Refining a helical minibinder against a DUF7768 protein

The target is a DUF7768 domain-containing protein from Bacillota, or possibly one domain of it: MKHEKLVYICSPLKGDVEKNILRAKRYCRFAYSKGFIPIAPHIIFTSFLDDDNQDERQDGMQMGLKLLLKCHEIWVFGDVVSEGMVIEIKMAKNYRIPIRRFNAFCDEVEGDILCLKTME

The starting design is a minibinder of 71 residues: NKEIITREMLVRQIERLPPAAARAFAEAISLLENSGSPKDLLDVEVLLEDIRNAAGNILEDLKRYKEQQQQ

Predicted complex (target, then binder):
């Protein structure tokens, strides 16, 4: 059945935020085209939370992790992982949420996700 | 980050890039032909940067492979 499984979109935000949001939207469109419901909290939360406010940044992370735990899978996009992405990936491993890795072009790739280069 | 780079890994990276880049170029062309709005131009920039970064990552891995051959 289409659009019944939730997939958490794990991709960079910090750095060039505007470009990273455009990438994340492309990743959401990809997941939709594969028949999944994309959940991308980093796109949504940036519209109303202030990342420069320590409390709001921490709340955003915690809310994102709670949403991750409700997803059927986590899909990790890109060639590098941020510190926040590492936290999400480790949480998914701890809760045995299936992890799939994709490059920036949405091609699925092999290899241990925690061996990726760390951004920033 | 002391992962060993093999020739097979480099070949797979190089083989994978042309079809992915072709899709990204096609999307960039479509964005330019359809509107060229500021938002679409930023999207074209993203697509081109991702192609450049992918080639750059392969180059860095090639450099690491060459260093392994010197040891």
């Amino acid at each position: 059945m289409k659009h019944e499984k939730l997939v958490y979109i794990c991709s960079p935000l910090k750095g060039d935020v505007e470009k990273n949001i455009l990438r994340a939207k492309r990743y959401c469109r990809f997941a939709y085209s594969k028949g999944f419901i994309p959940i991308a909290p980093h796109i949504i939360f940036t519209s109303f939370l202030d990342d420069d406010n320590q409390d709001e940044r921490q709340d955003g992370m915690q809310m994102g992790l709670k949403l991750l735990l409700k997803c059927h899978e986590i899909w990790v996009f890109g060639d590098v992982v941020s510190e926040g992405m590492v936290i999400e990936i480790k949480m998914a491993k701890n809760y045995r949420i299936p992890i799939r890795r994709f490059n920036a072009f949405c091609d699925e790739v092999e290899g241990d996700i925690l061996c990726l280069k760390t951004m920033e | 980050n002391k992962e060993i780079i093999t020739r097979e890994m480099l070949v797979r990276q190089i083989e994978r890039l042309p079809p992915a880049a072709a899709r990204a170029f096609a999307e960039a062309i479509s964005l330019l032909e359809n509107s060229g709005s500021p938002k679409d131009l930023l999207d074209v920039e993203v697509l081109l940067e991702d192609i450049r970064n992918a080639a750059g990552n392969i180059l860095e891995d090639l450099k690491r492979y060459k260093e392994q051959q010197q040891q």

The site on the target has two parts. A helical face carries the positively charged Lys19, Arg23 and Arg26, along with Glu18 and Leu22. Neighbouring loops present the nonpolar Ala104, Phe105 and Val109 among charged residues such as Asp79, Asp107 and Lys117. All structures and binding effects described here are computed predictions, presumably sensible but never measured.

The starting binder meets this site with two helices. Its Glu27, Asp43, Glu45, Glu49 and Asp50 form salt bridges with the positive face, and its Leu42, Val46 and Leu47 lie against the same surface. Binder residues from both helices, including Leu17, Ala24, Ile51 and Ala54, gather around target Phe105. Each candidate is made from and compared with the parent sequence, meaning the best design so far.

The first candidate, V46D, is predicted to bind far more weakly. In the parent sequence, Val46 on the second helix rests against target Lys19 and Arg23, whereas the candidate cannot be placed on the target with confidence. An acid might seem a natural partner for these residues, but lysine and arginine have long hydrocarbon stems beneath their charged tips. Valine probably covers those stems, where a carboxylate would be costly to bury. Val46 stays.

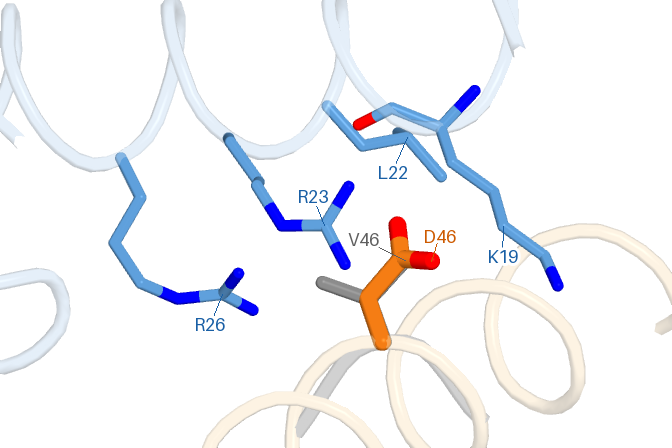
V46D laid onto the earlier pose, with the old side chain in gray, the new one in orange, and target Lys19, Leu22, Arg23 and Arg26 in blue. These views use one predicted model apiece and draw its polar contacts as dashes; a bond that most other predictions lack is treated as absent in the text.

With R16M, the design is predicted to bind more tightly. Arg16, on the binder's first helix, leans on target Val109, while methionine only grazes target Asn103, Asp107, Glu108 and Val109. A flexible, uncharged side chain may suit the surface around the valine, though such light contacts do not really explain the gain. This candidate becomes the parent sequence.

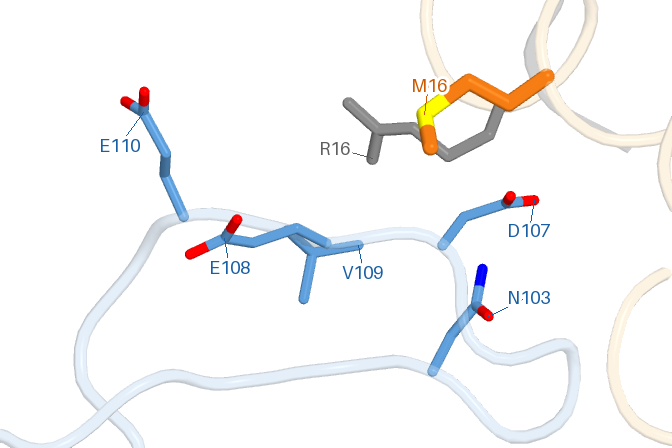
R16M beside target Asn103, Asp107, Glu108, Val109 and Glu110.

The combination R23M/L42P/D43A/D50N is predicted to bind much more weakly and is discarded. No reliable bound arrangement emerges. The replacements remove the charges that pair binder Arg23 with target Asp107, binder Asp43 with target Arg26, and binder Asp50 with target Arg23. They also put proline, which cannot donate a backbone hydrogen bond, into the second helix where leucine touched target Glu18, Lys19 and Leu22. Any of these changes could contribute.

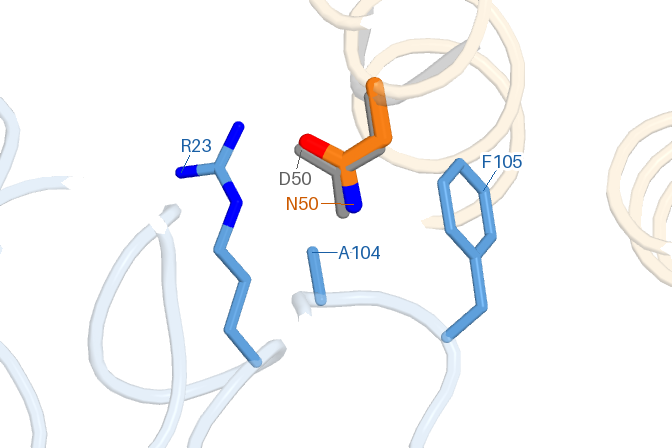
D50N laid onto the earlier pose, near target Arg23, Ala104 and Phe105.

L42F gives a candidate predicted to bind more weakly. Phenylalanine meets target Glu18, Lys19 and Leu22 just as leucine does, but elsewhere the salt bridge from binder Glu27 to target Arg26 disappears. The larger ring may shift the fit enough to disturb that pair. The parent sequence is unchanged.

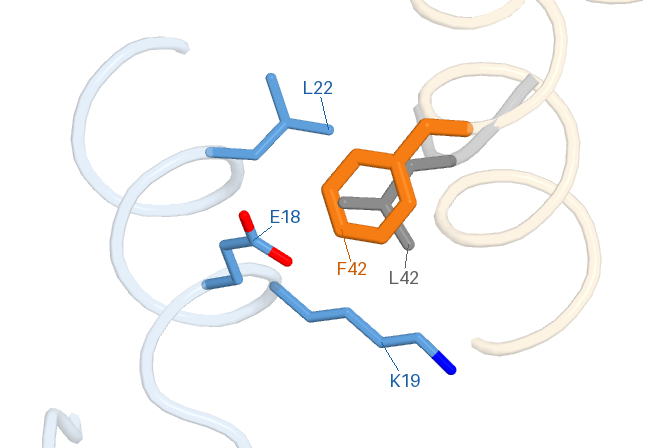
L42F against target Glu18, Lys19 and Leu22.

R64Q leaves predicted binding about the same. Arg64, late in the binder's second helix, only brushes target Lys117, and glutamine finds no lasting partner. A contact appears between binder Glu3 and target Cys115, with no evident net benefit. Position 64 seems peripheral, and the replacement is not kept.

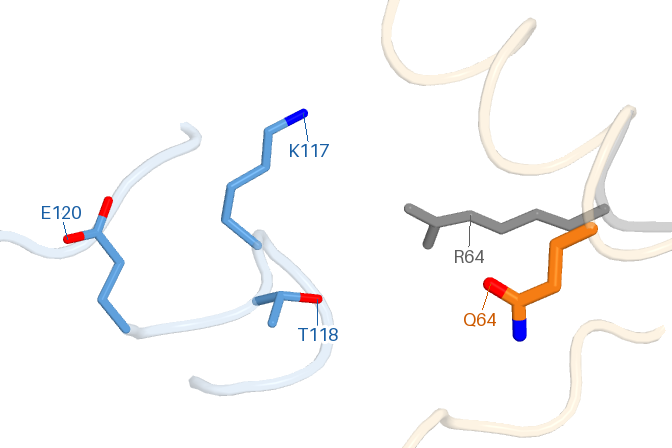
R64Q near target Lys117, Thr118 and Glu120.

The D50W candidate is predicted to bind far more weakly. Binder Asp50 serves both parts of the site, pairing with target Arg23 while fitting against target Ala104 and Phe105. With tryptophan there, no trustworthy complex is found. An aromatic partner for Phe105 sounds attractive, but this one sacrifices the charge and is probably too large for the space. Asp50 is retained.

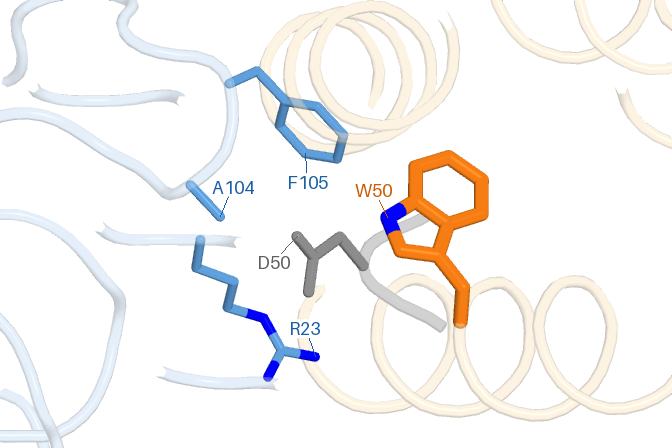
D50W laid onto the earlier pose, with target Arg23, Ala104 and Phe105.

L42E/D43T/D50N/R64Q is also predicted to bind much more weakly. The binder adopts a different pose, in which none of the replaced residues holds a steady contact with the target. The nonpolar packing of binder Leu42 is gone, as are the salt bridges from binder Asp43 and Asp50 to target Arg26 and Arg23. A joint result like this cannot grade the individual replacements, and the candidate is dropped.

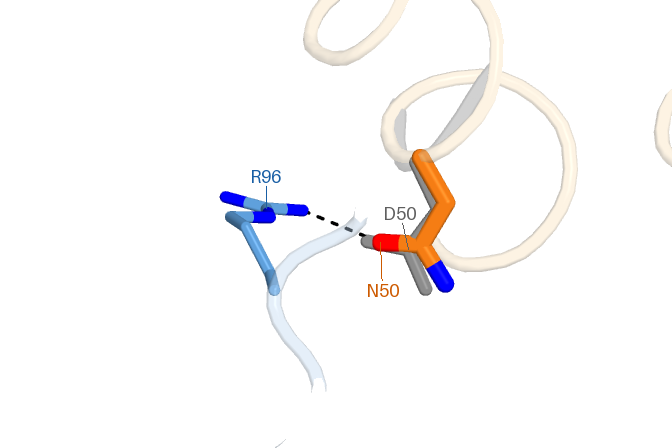
D50N near target Arg96, with the old binder laid onto the new pose.

With E45L, the binder is predicted to bind more weakly. Its Glu45 both lies along target Lys19 and pairs with that residue's charge, while leucine keeps neither interaction. Although the adjacent binder Val46 makes a nonpolar contact with the same lysine, position 45 appears better placed to meet the charged tip. Glutamate stays.

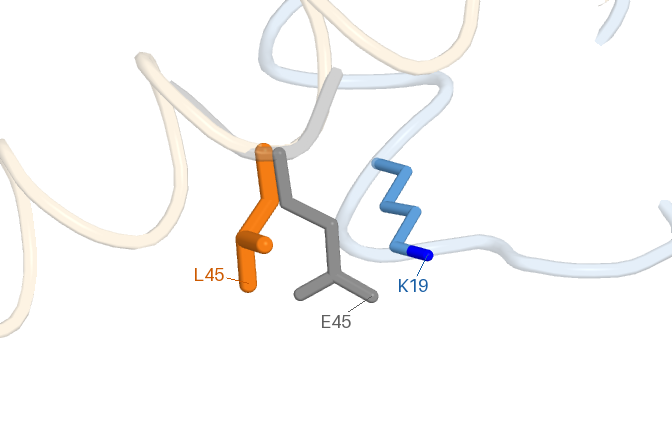
E45L beside target Lys19.

D43T on its own is predicted to bind more tightly. Binder Asp43 forms a salt bridge with target Arg26, whereas threonine only skims target Leu22 and Arg26. Binder Leu47 also loses its contact with Arg26, and binder Glu3 gains one with target Cys115. These contacts offer no clear explanation, although the aspartate may be dispensable because binder Glu27 pairs with the same arginine. D43T joins R16M in the parent sequence, showing that a poorly performing group can conceal a useful replacement.

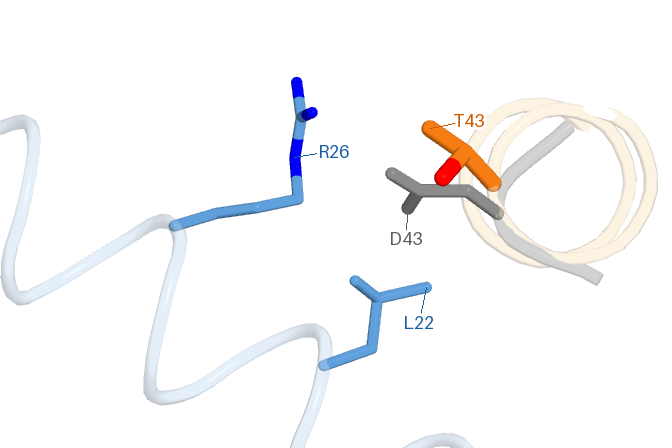
D43T next to target Leu22 and Arg26.

On this new background, L42F is predicted to bind about as tightly as the parent sequence. Either side chain again sits against target Glu18, Lys19 and Leu22, and this time no salt bridge is lost elsewhere. The replacement is not adopted here, but the comparison is instructive: its predicted cost depends on whether the next binder residue is aspartate or threonine.

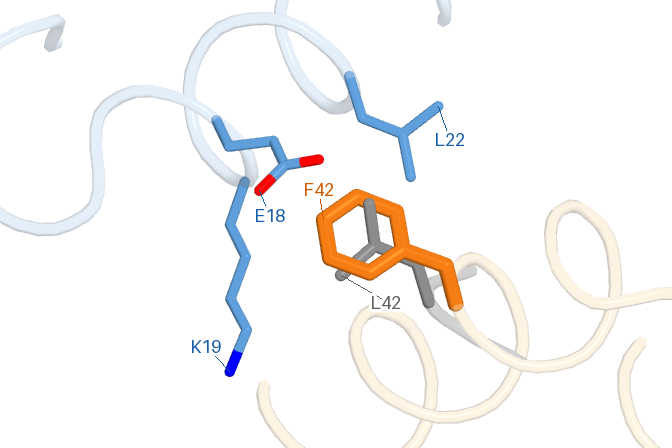
L42F with target Glu18, Lys19 and Leu22 around it.

The E27D candidate is predicted to bind more weakly. Aspartate preserves the salt bridge from the first helix to target Arg26, but is one methylene group shorter. Binder Val46 loses contact with target Leu22, binder Glu3 leaves target Cys115, and binder Lys39 comes close to the like charge of target Lys25. The binder plausibly shifts to let the shorter acid reach its partner, at the expense of other contacts. Glu27 remains.

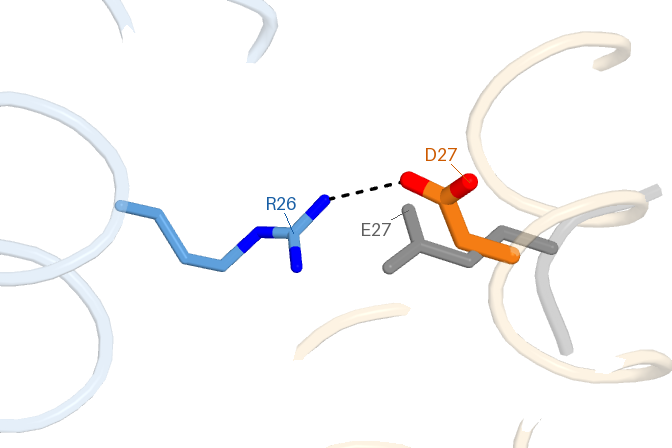
E27D facing target Arg26.

Together, P19A/A20G/L42F/E49D yield a design predicted to bind more tightly. Binder position 19 has no lasting target contact before or after. Binder Ala20 rests on target Phe105, while glycine only brushes that ring and target Asp107. Binder Phe42 keeps the partners of leucine, and Asp49 keeps the salt bridges to target Lys19 and Arg23 while giving up glutamate's packing against the lysine. Farther along, binder Asn57 gains a backbone hydrogen bond with target Lys117. A small reseating of the binder may be responsible, but no single replacement can take the credit. All four enter the parent sequence.

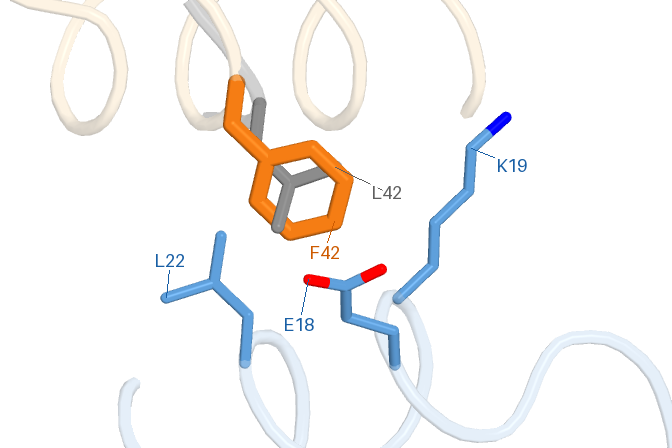
L42F, one of the joint replacements, beside target Glu18, Lys19 and Leu22.

M16Q/A19G/T43M/D49E is predicted to bind far more weakly. Binder Met16, which by now sits against target Val109, gives way to a glutamine that hydrogen bonds to the backbone of target Glu108. Binder Met43 lies against target Leu22 and Arg26, and binder Glu49 regains packing on target Lys19 with its salt bridges intact. Binder Gly19 has no steady target contact, though glycine can loosen a helix. The contacts do not account for so large a loss, and none of these replacements is kept.

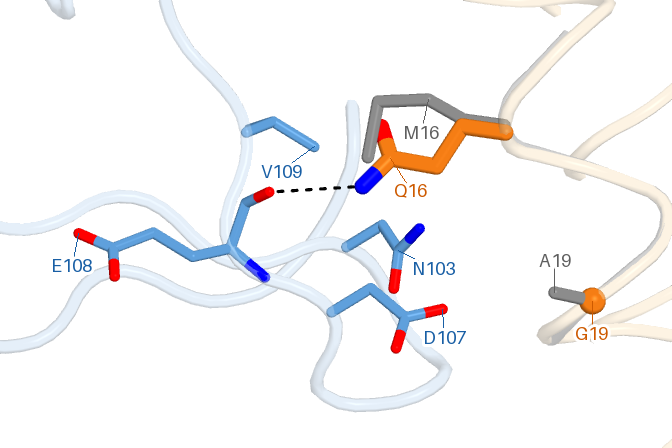
M16Q and A19G, with target Asn103, Asp107, Glu108 and Val109.

K39E makes no appreciable difference to predicted binding. Neither lysine nor glutamate at this position on the second helix steadily engages the target, which probably explains why reversing the charge matters so little. The parent sequence keeps Lys39.

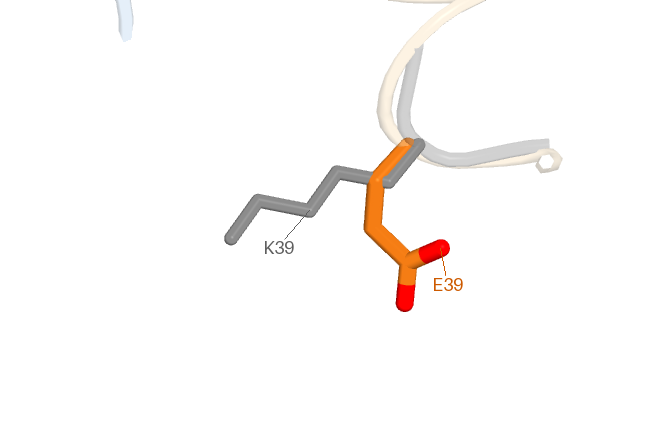
K39E, with no target residue close enough to be drawn.

The candidate E27W/T43R/A54R/E60D is predicted to bind much more weakly. Binder Trp27 lies against target Arg26 without the former salt bridge, and binder Arg43 rests on target Leu22. Binder Arg54 keeps alanine's contact with target Phe105 and adds a salt bridge to target Asp79, while binder Asp50 gains one to Arg26. Target Lys117, however, loses its salt bridges to binder positions 60 and 61 and its hydrogen bond with binder Asn57. The new pairs apparently cannot make up for the old ones, though the blame cannot be divided among the replacements. The candidate is set aside.

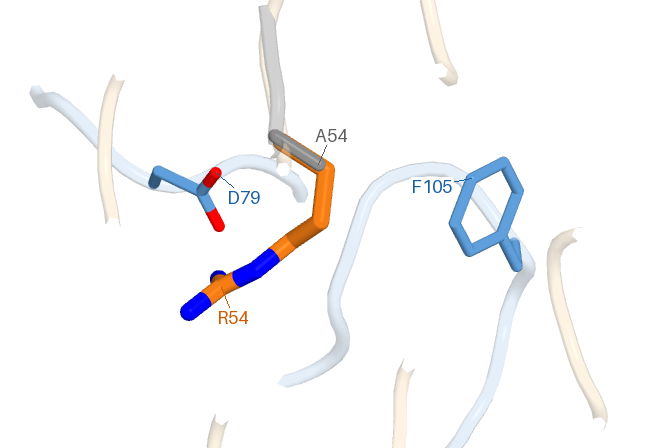
A54R beside target Asp79 and Phe105.

With E15K, predicted binding is essentially unchanged. Although position 15 adjoins Met16 on the binder's first helix, neither side chain makes a persistent target contact, so its charge seems unimportant to the interface. Glu15 stays.

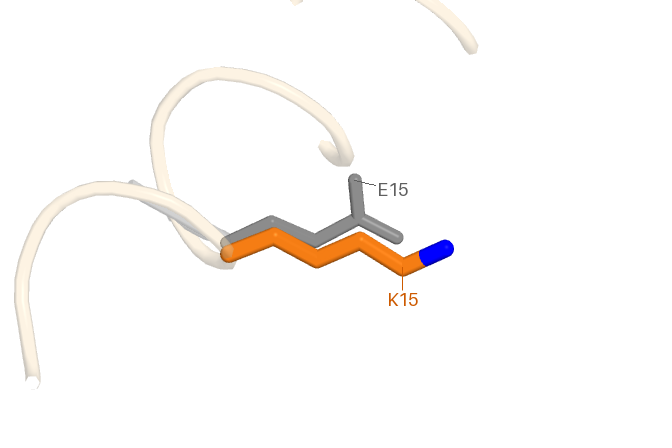
E15K, with no target residue near enough to show.

R64Q, made on the current parent sequence, is predicted to bind about equally well. The faint touch of binder Arg64 on target Lys117 disappears, as does the backbone hydrogen bond between binder Asn57 and that lysine. This suggests that the hydrogen bond is not decisive by itself. The replacement is not carried forward.

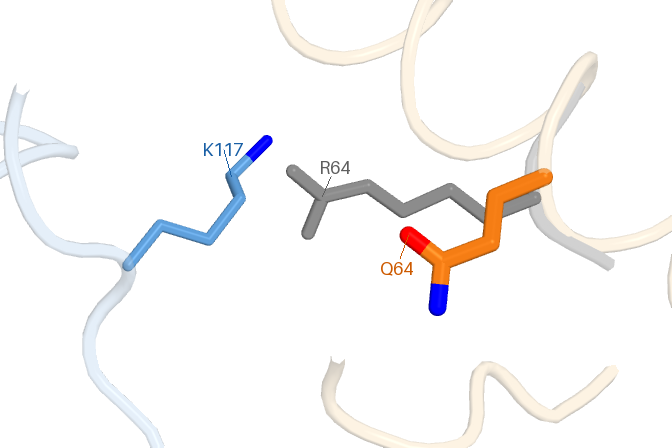
R64Q near target Lys117.

The best design overall carries R16M/P19A/A20G/L42F/D43T/E49D. It is predicted to bind far more tightly than the starting design, and its interface is modelled with confidence. Its sequence is: NKEIITREMLVRQIEMLPAGAARAFAEAISLLENSGSPKDLFTVEVLLDDIRNAAGNILEDLKRYKEQQQQ

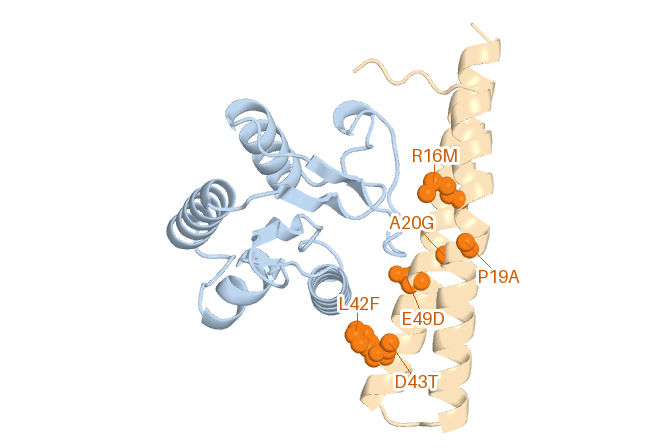
The whole final complex, with the target in pale blue, the binder in pale orange, and side chains that differ from the start as orange spheres.

Against this target, the predictions favor a binder that answers the positive helical face with well-placed acids. Binder Glu27 pairs with target Arg26, Glu45 with target Lys19, Asp49 with target Lys19 and Arg23, and Asp50 with target Arg23. Length matters as well as charge, since position 27 prefers glutamate to aspartate. Among these acids belong nonpolar side chains, valine at 46 and leucine or phenylalanine at 42, which cover target Leu22 and its charged neighbours. At binder position 43, threonine is favored over a further aspartate.

Over the loops, the favored design surrounds target Phe105 with the nonpolar Leu17, Ala24, Ile51 and Ala54, and sets Met16 against target Val109. Polar contacts complete the interface: binder Arg23 with target Asp107, binder Asn57 with target Asp79, and binder Glu60 and Asp61 with target Lys117. Binder positions 15, 39 and 64 tolerate the changes tried.

The predictions argue against aspartate at 46, leucine at 45 and tryptophan at 50, and against combinations that strip away several salt bridges while putting proline or a charge at 42. They favor preserving the fit of the existing acids and nonpolar patches over adding bulky side chains for the sake of new contacts.